Designing a minibinder against a DUF2267 domain-containing protein

The target is a DUF2267 domain-containing protein from Actinomycetes.

Target sequence: MSTTTKASAIDHATQVAHSWVNEVARQFDTGDREFAYGVLRAWLHVFRDRLTVEAAAHFAAQLPDLIRGVFYAGWDPSAVPIKYDAEGFAVRLAHDATLDKRDVGKASAAVTNAVTHFLPASHLDKAMGHLPPDVRALLRP

Starting minibinder: SRRLRRVMRRYAELKDRFPDGSERAQIIVDALGALLASIVVLREFVGEDIIDAFTDDYDRQLDTVERILERYEESQ

Modelled complex:
């Protein structure tokens, strides 16, 4: 019985989370992994809070374990959906990720591209089907 | 740690109180379970100070969710 053949679920979950952060960093064209994580976390929270409880749960079911944990951290399901438009989404993302407003489009695109790098695009598109066109355009320009 | 064991107990008790909740209640309970599971995974790789911070945040989130679930119960 080889421990190498069955990498522990914990080691795998950590490696997957690192790969997601690394891909966001790559898409944003930065070497700053702490920044990339902050952008990813902020995007997940702003996206989550725009969704109904049911839509958020359906999307979250597709996420790797540690990313799903980040997605649910701080969630107040009694307060959602917060029906902000594209401007409201952008303002919240900029605030939570500590971004210059001019970088919001790049940040949004970087995370969307990273998510669809790991998950079939149809999974994100299904969640986005609950959103108005202007918000969808911000996420998938 | 003592804090992690405490919140694990709190989650288990909360889950037991609302076994046949609405679909929304079940989603909320499952989300808390997924979050707790992620903290347990992280414990193997990070220091106790970091786990304590995640655990304290989780404890506060349990307070919020407990109130939400109690309101659902009162509505039934």
């Amino acid at each position: 019985m080889s421990t190498t053949t069955k990498a522990s679920a914990i080691d795998h979950a950590t490696q997957v989370a690192h790969s997601w952060v690394n891909e966001v960093a790559r898409q944003f064209d930065t070497g700053d992994r702490e920044f990339a994580y902050g952008v990813l976390r902020a995007w997940l929270h702003v996206f989550r809070d725009r969704l109904t409880v049911e839509a958020a749960a359906h999307f979250a079911a597709q996420l790797p374990d540690l990313i799903r944990g980040v997605f649910y951290a701080g969630w107040d399901p009694s307060a959602v959906p917060i029906k902000y438009d594209a401007e409201g989404f952008a303002v919240r993302l900029a605030h939570d990720a500590t971004l210059d407003k001019r970088d919001v489009g790049k940040a949004s695109a970087a995370v969307t591209n990273a998510v669809t790098h790991f998950l079939p695009a149809s999974h994100l598109d299904k969640a986005m089907g609950h959103l108005p066109p202007d918000v969808r355009a911000l996420l998938r320009p | 740690s003592r804090r992690l064991r405490r919140v694990m107990r709190r989650y288990a008790e909360l889950k037991d109180r609302f076994p046949d909740g609405s679909e929304r209640a079940q989603i909320i309970v499952d989300a808390l379970g997924a979050l707790l599971a992620s903290i347990v995974v992280l414990r193997e790789f990070v220091g106790e100070d970091i786990i304590d911070a995640f655990t304290d945040d989780y404890d506060r989130q349990l307070d919020t969710v407990e109130r939400i679930l109690e309101r659902y119960e009162e509505s039934q």

The structures and binding effects described here are computed, not measured in experiments.

1. Problem: Gln61, in binder helix 3, hydrogen-bonds to the backbone of target Tyr72, Gly74 and Trp75 and packs against Gly74. What does Q61F do? Solution: The design is predicted to bind more weakly than the starting one. It has no reliable pose, probably because a phenyl ring cannot replace the amide's hydrogen bonds.

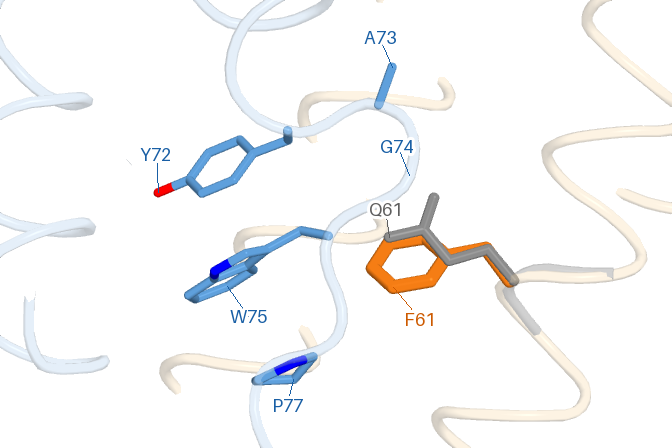
Q61F laid onto the earlier pose near target Tyr72, Gly74 and Trp75, with the old side chain gray, the new one orange and target residues blue. In every panel, a dashed line is a polar contact in that particular model; some don't hold up in repeat predictions, and the text doesn't count them.

2. Problem: Ala31, in binder helix 2, rests against target Tyr72 and Trp75. How does A31L fare? Solution: Weaker binding is predicted, and the binder's placement becomes uncertain. The two aromatic rings may leave room for little more than a methyl group.

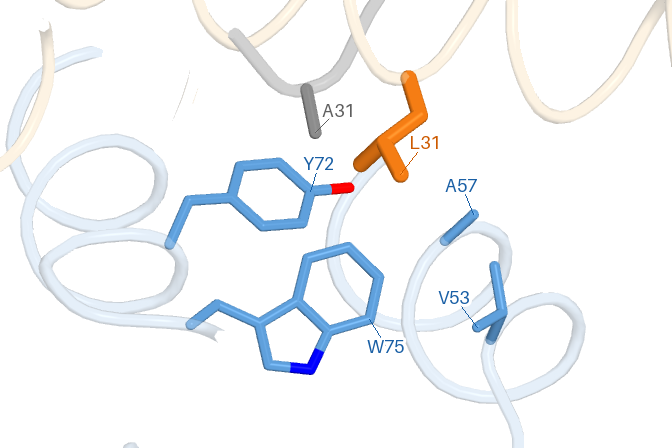
A31L beside target Tyr72 and Trp75.

3. Problem: Thr64, in binder helix 3, only grazes target Asp76. What follows from T64R? Solution: This design is predicted to bind more tightly and becomes the current lead. Arg64 packs against Asp76, where its length and positive charge plausibly suit the carboxylate. Elsewhere, binder Phe45 gains target Thr14, while binder Val41 loses target Ile10.

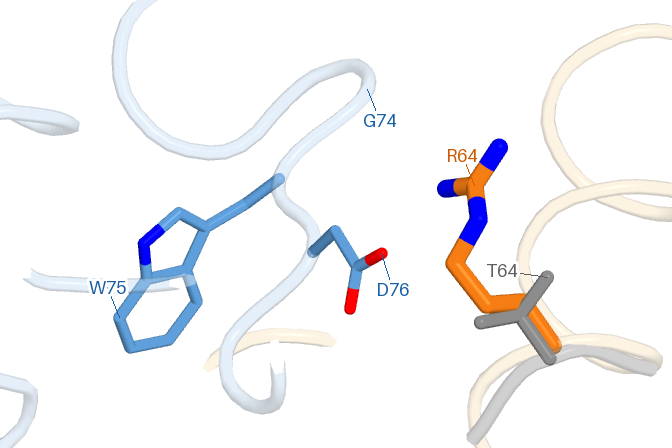
T64R near target Trp75 and Asp76.

4. Problem: In binder helix 2, Arg24 packs on target Val53 and forms a salt bridge with Glu54, while Leu35 touches target Gly69 and Ala73. What happens with R24Q/L35Q? Solution: The pair is predicted to bind much more weakly than the current lead, with no dependable pose. One mutation removes a charge pair and the other makes a nonpolar contact polar, so either could be responsible.

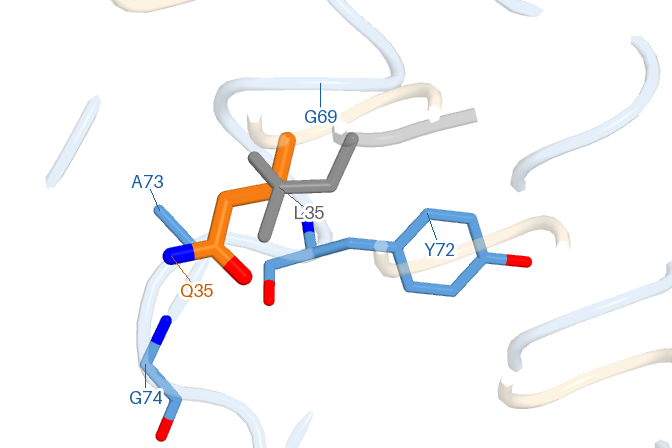
L35Q near target Gly69, Tyr72 and Ala73.

5. Problem: Binder Gln61 still hydrogen-bonds to the target backbone at Tyr72, Gly74 and Trp75. What is the effect of Q61T? Solution: Predicted binding is much weaker, and no clear pose emerges. Threonine is polar but probably too short to reach those backbone groups.

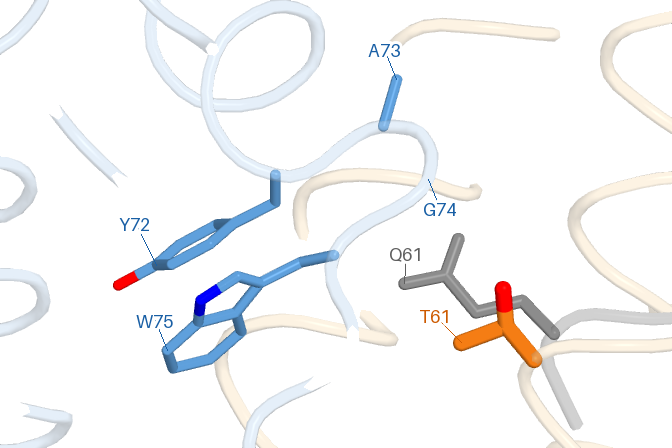
Q61T beside target Tyr72, Gly74 and Trp75.

6. Problem: Ile68, in binder helix 3, lies against target Pro77 and Ser78. How does I68M compare? Solution: It is predicted to bind more weakly, and its position on the target is unsettled. Flexible methionine may fit this surface less snugly than compact, branched isoleucine.

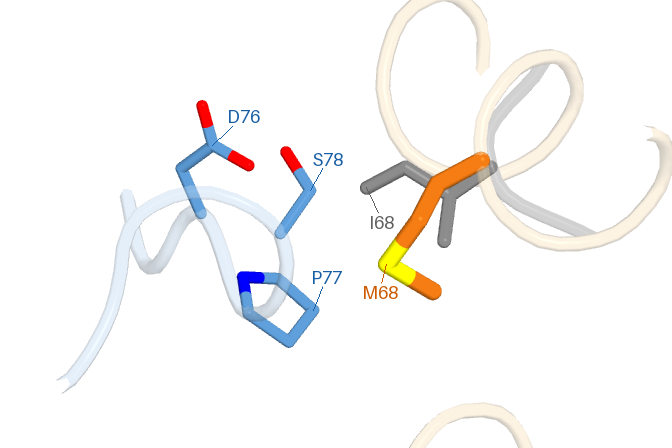
I68M next to target Pro77 and Ser78.

7. Problem: In binder helix 2, Ile28 contacts target Pro77 and Ser38 contacts target Leu66. What does I28F/S38P do? Solution: The design is predicted to bind far more weakly and cannot be placed with confidence. Proline may disrupt the helix and phenylalanine may crowd Pro77, but their effects cannot be separated.

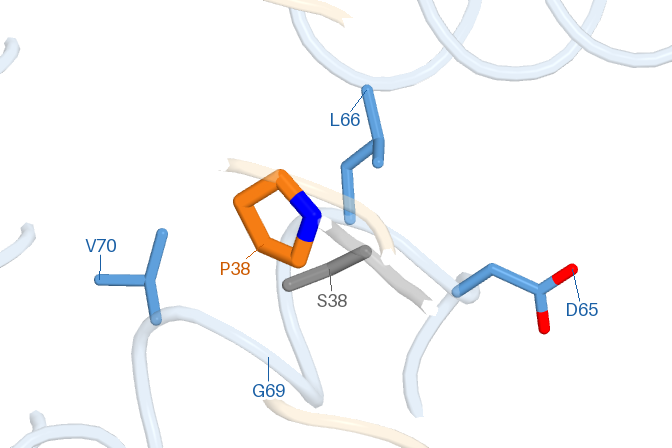
S38P near target Asp65, Leu66 and Gly69.

8. Problem: Binder Ala31 sits against target Tyr72 and Trp75, and binder Arg64 against target Asp76. What comes of A31L/R64K? Solution: Much weaker binding is predicted, without a trustworthy pose. A31L was already unfavorable alone. Lysine keeps the charge but lacks arginine's broad guanidinium group and may add to the loss, though it is not tested separately.

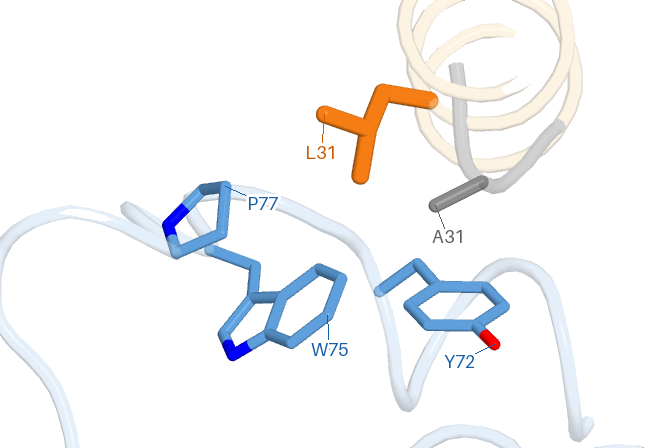
A31L with target Tyr72, Trp75 and Pro77.

9. Problem: Phe45, in binder helix 2, covers target Ile10, Asp11 and Thr14, while binder Gln61 bonds to the target backbone at Tyr72, Gly74 and Trp75. How does F45H/Q61S fare? Solution: The variant is predicted to bind more weakly. His45 keeps only Ile10, and Ser61 merely brushes Gly74. Binder Arg24 gains a hydrogen bond to the backbone of target Pro77, but this apparently does not offset the contacts lost by the two smaller side chains.

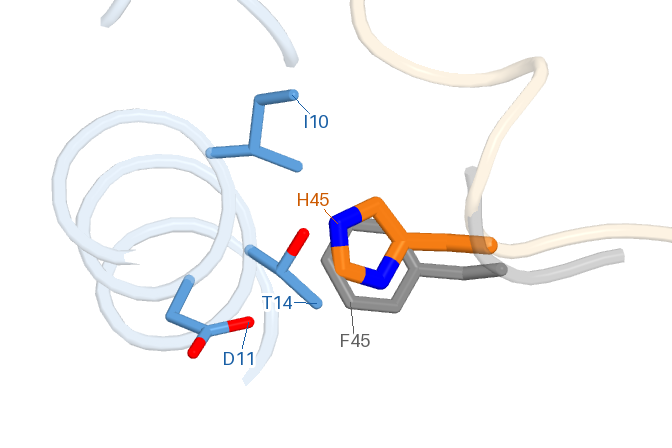
F45H facing target Ile10, Asp11 and Thr14.

10. Problem: Binder Ser38 touches target Leu66. What happens with S38N? Solution: This mutation is predicted to weaken binding greatly, leaving the pose in doubt. Asparagine is larger and less comfortable in a helix, so the site may need a small residue that leaves helix 2 undisturbed.

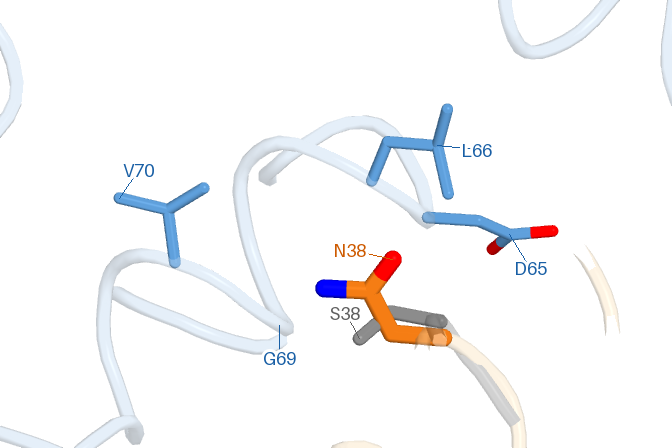
S38N near target Leu66, Gly69 and Val70.

11. Problem: Ile27, in binder helix 2, packs against target Val53, Glu54 and Ala57. What does I27Q change? Solution: The binder is predicted to bind much more weakly, and no convincing arrangement is found. A polar amide is probably a poor partner for the nonpolar Val53 and Ala57.

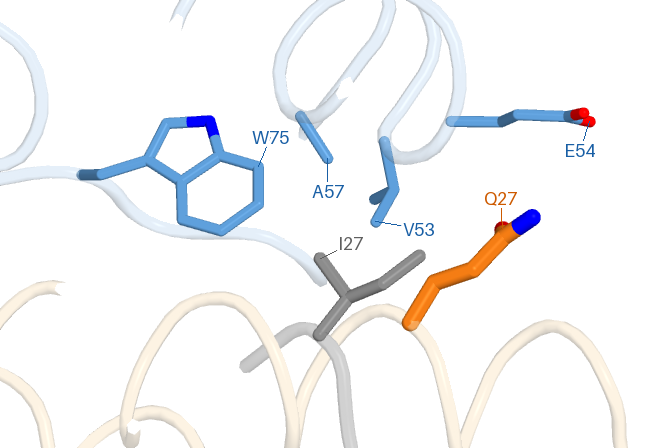
I27Q against target Val53, Glu54 and Ala57.

12. Problem: Val41, in binder helix 2, touches target Leu66, while Val65, in binder helix 3, has no steady target contact. What is the result of V41L/V65D? Solution: The design is predicted to bind much more tightly, and both mutations join T64R in the current lead. Leu41 reaches target Ile10 as well as Leu66, and Asp65 lightly touches target Trp75 and Pro77. Binder Arg24 adds packing on target Glu54, binder Ile27 reaches target Trp75, and binder Arg64 hydrogen-bonds to that tryptophan's backbone. Leucine may bridge the nonpolar patch better, and aspartate may help orient its neighbor Arg64, but neither can be credited alone.

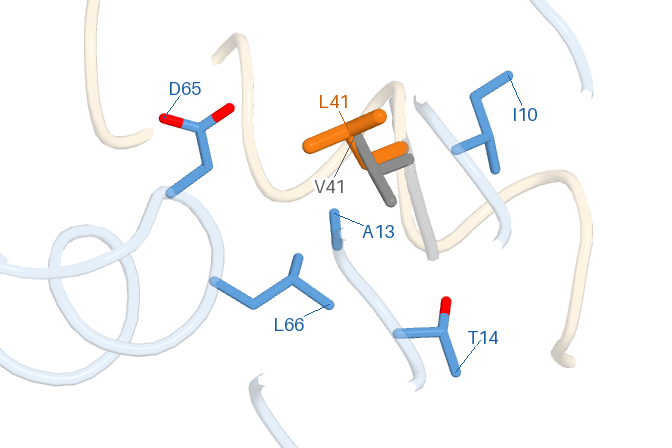
V41L with target Ile10, Thr14 and Leu66.

13. Problem: Binder Ala31 lies on target Tyr72 and Trp75, and Arg71, in binder helix 3, skims target Ser78. How does A31I/R71N compare? Solution: It is predicted to bind far more weakly than the current lead, and its pose is unreliable. Crowding at position 31 would fit the leucine results, although R71N may contribute.

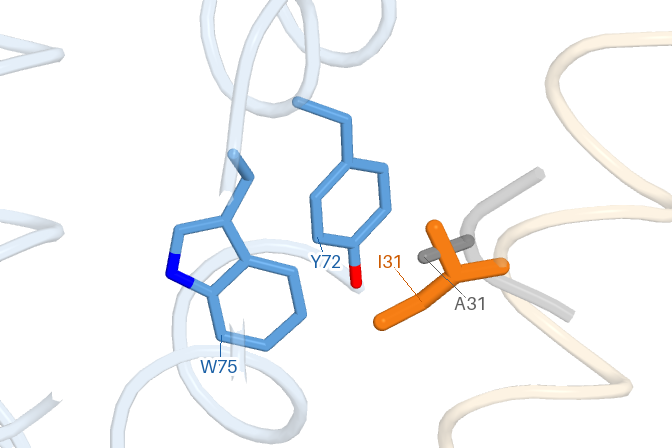
A31I beside target Tyr72 and Trp75.

14. Problem: In the current lead, binder Leu35 packs on target Gly69, Tyr72 and Ala73. What does L35Y do? Solution: Binding is predicted to be much weaker. Tyr35 retains only Ala73, suggesting that its rigid ring cannot settle where leucine fits.

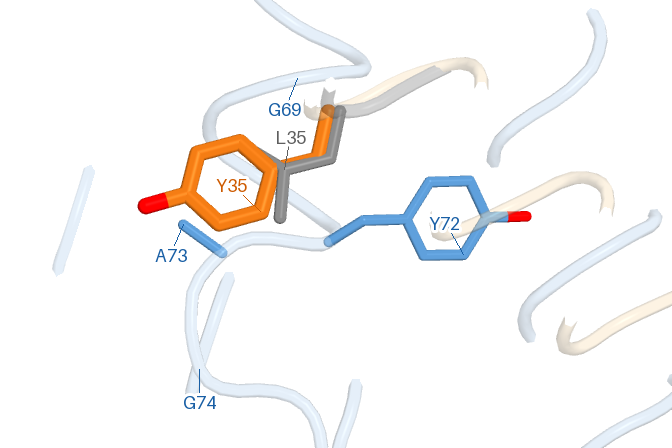
L35Y near target Gly69, Tyr72 and Ala73.

15. Problem: Asp59, in binder helix 3, makes no lasting contact with the target. What follows from D59N? Solution: The design is predicted to bind much more weakly. Asn59 makes no steady contact either, so the contacts do not explain the result.

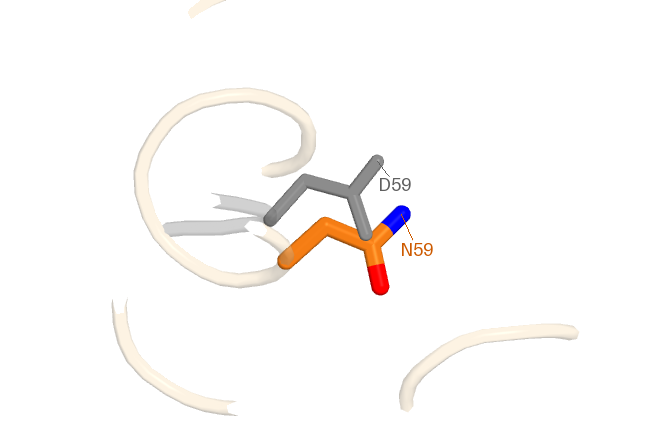
D59N, with no target residue close enough to be drawn.

16. Problem: Phe18, in a binder loop, has no steady target contact, while binder Leu35 meets target Gly69, Tyr72 and Ala73. How does F18Y/L35Y fare? Solution: Far weaker binding is predicted. Tyr18 also forms no stable contact, and Tyr35 again keeps only Ala73. L35Y alone causes a large loss, so it is probably enough to explain this one.

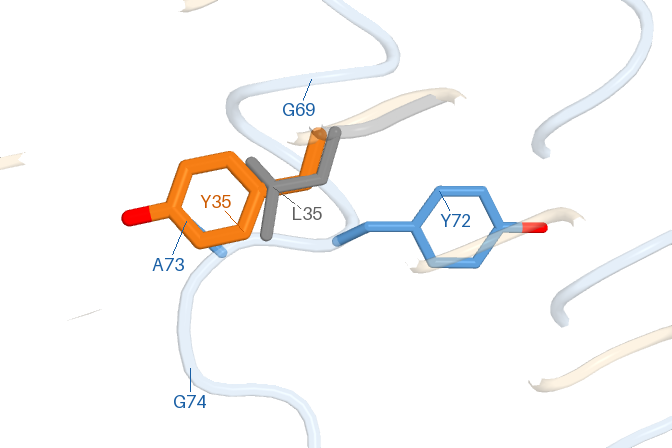
L35Y with target Gly69, Tyr72, Ala73 and Gly74.

17. Problem: Glu23, in binder helix 2, sits near the like charge of target Glu54. What is the effect of E23R? Solution: The variant is predicted to bind much more weakly. Arg23 packs on Glu54 but forms no salt bridge. Removing the apparent repulsion ought to help, so the contacts leave this loss unexplained.

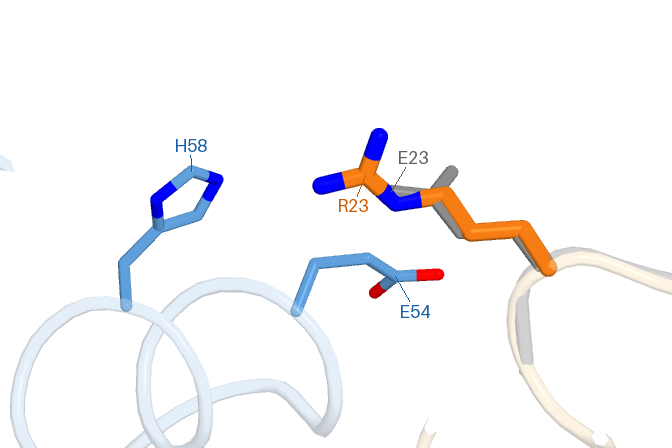
E23R near target Glu54 and His58.

The best design overall is design 12, which carries V41L/T64R/V65D. It is predicted to bind much more tightly than the starting design, and its interface is modelled with confidence.

Final sequence: SRRLRRVMRRYAELKDRFPDGSERAQIIVDALGALLASIVLLREFVGEDIIDAFTDDYDRQLDRDERILERYEESQ

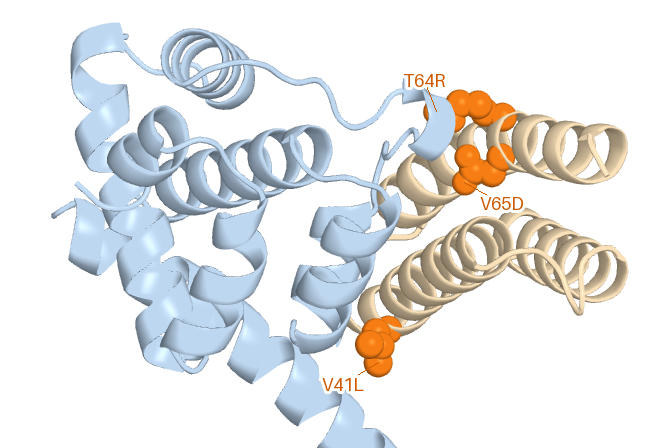
The final complex, with the target pale blue, the binder pale orange and side chains that differ from the start as orange spheres.

On binder helix 2, the predictions favor nonpolar side chains of well-matched size: Ile27 against target Val53, Ala57 and Trp75, small Ala31 against Tyr72 and Trp75, and Leu35 against Gly69, Tyr72 and Ala73. Binder Leu41, Leu42 and Phe45 together cover target Ile10, Thr14 and Leu66. Binder Ile28 and, from helix 3, Ile68 pack on target Pro77.

The favored polar contacts need reach. Binder Gln61 bonds to the target backbone at Tyr72, Gly74 and Trp75, and in the final model binder Arg24 and Arg64 form salt bridges with target Glu54 and Asp76, respectively. Binder Asp65 is supported only in combination with Leu41.

The predictions argue against enlarging binder Ala31, placing glutamine at 27 or tyrosine at 35, and replacing Ser38, Gln61 or Ile68 with the residues tried. They also favor keeping binder Glu23 and Asp59, even though the contacts give no reason to do so.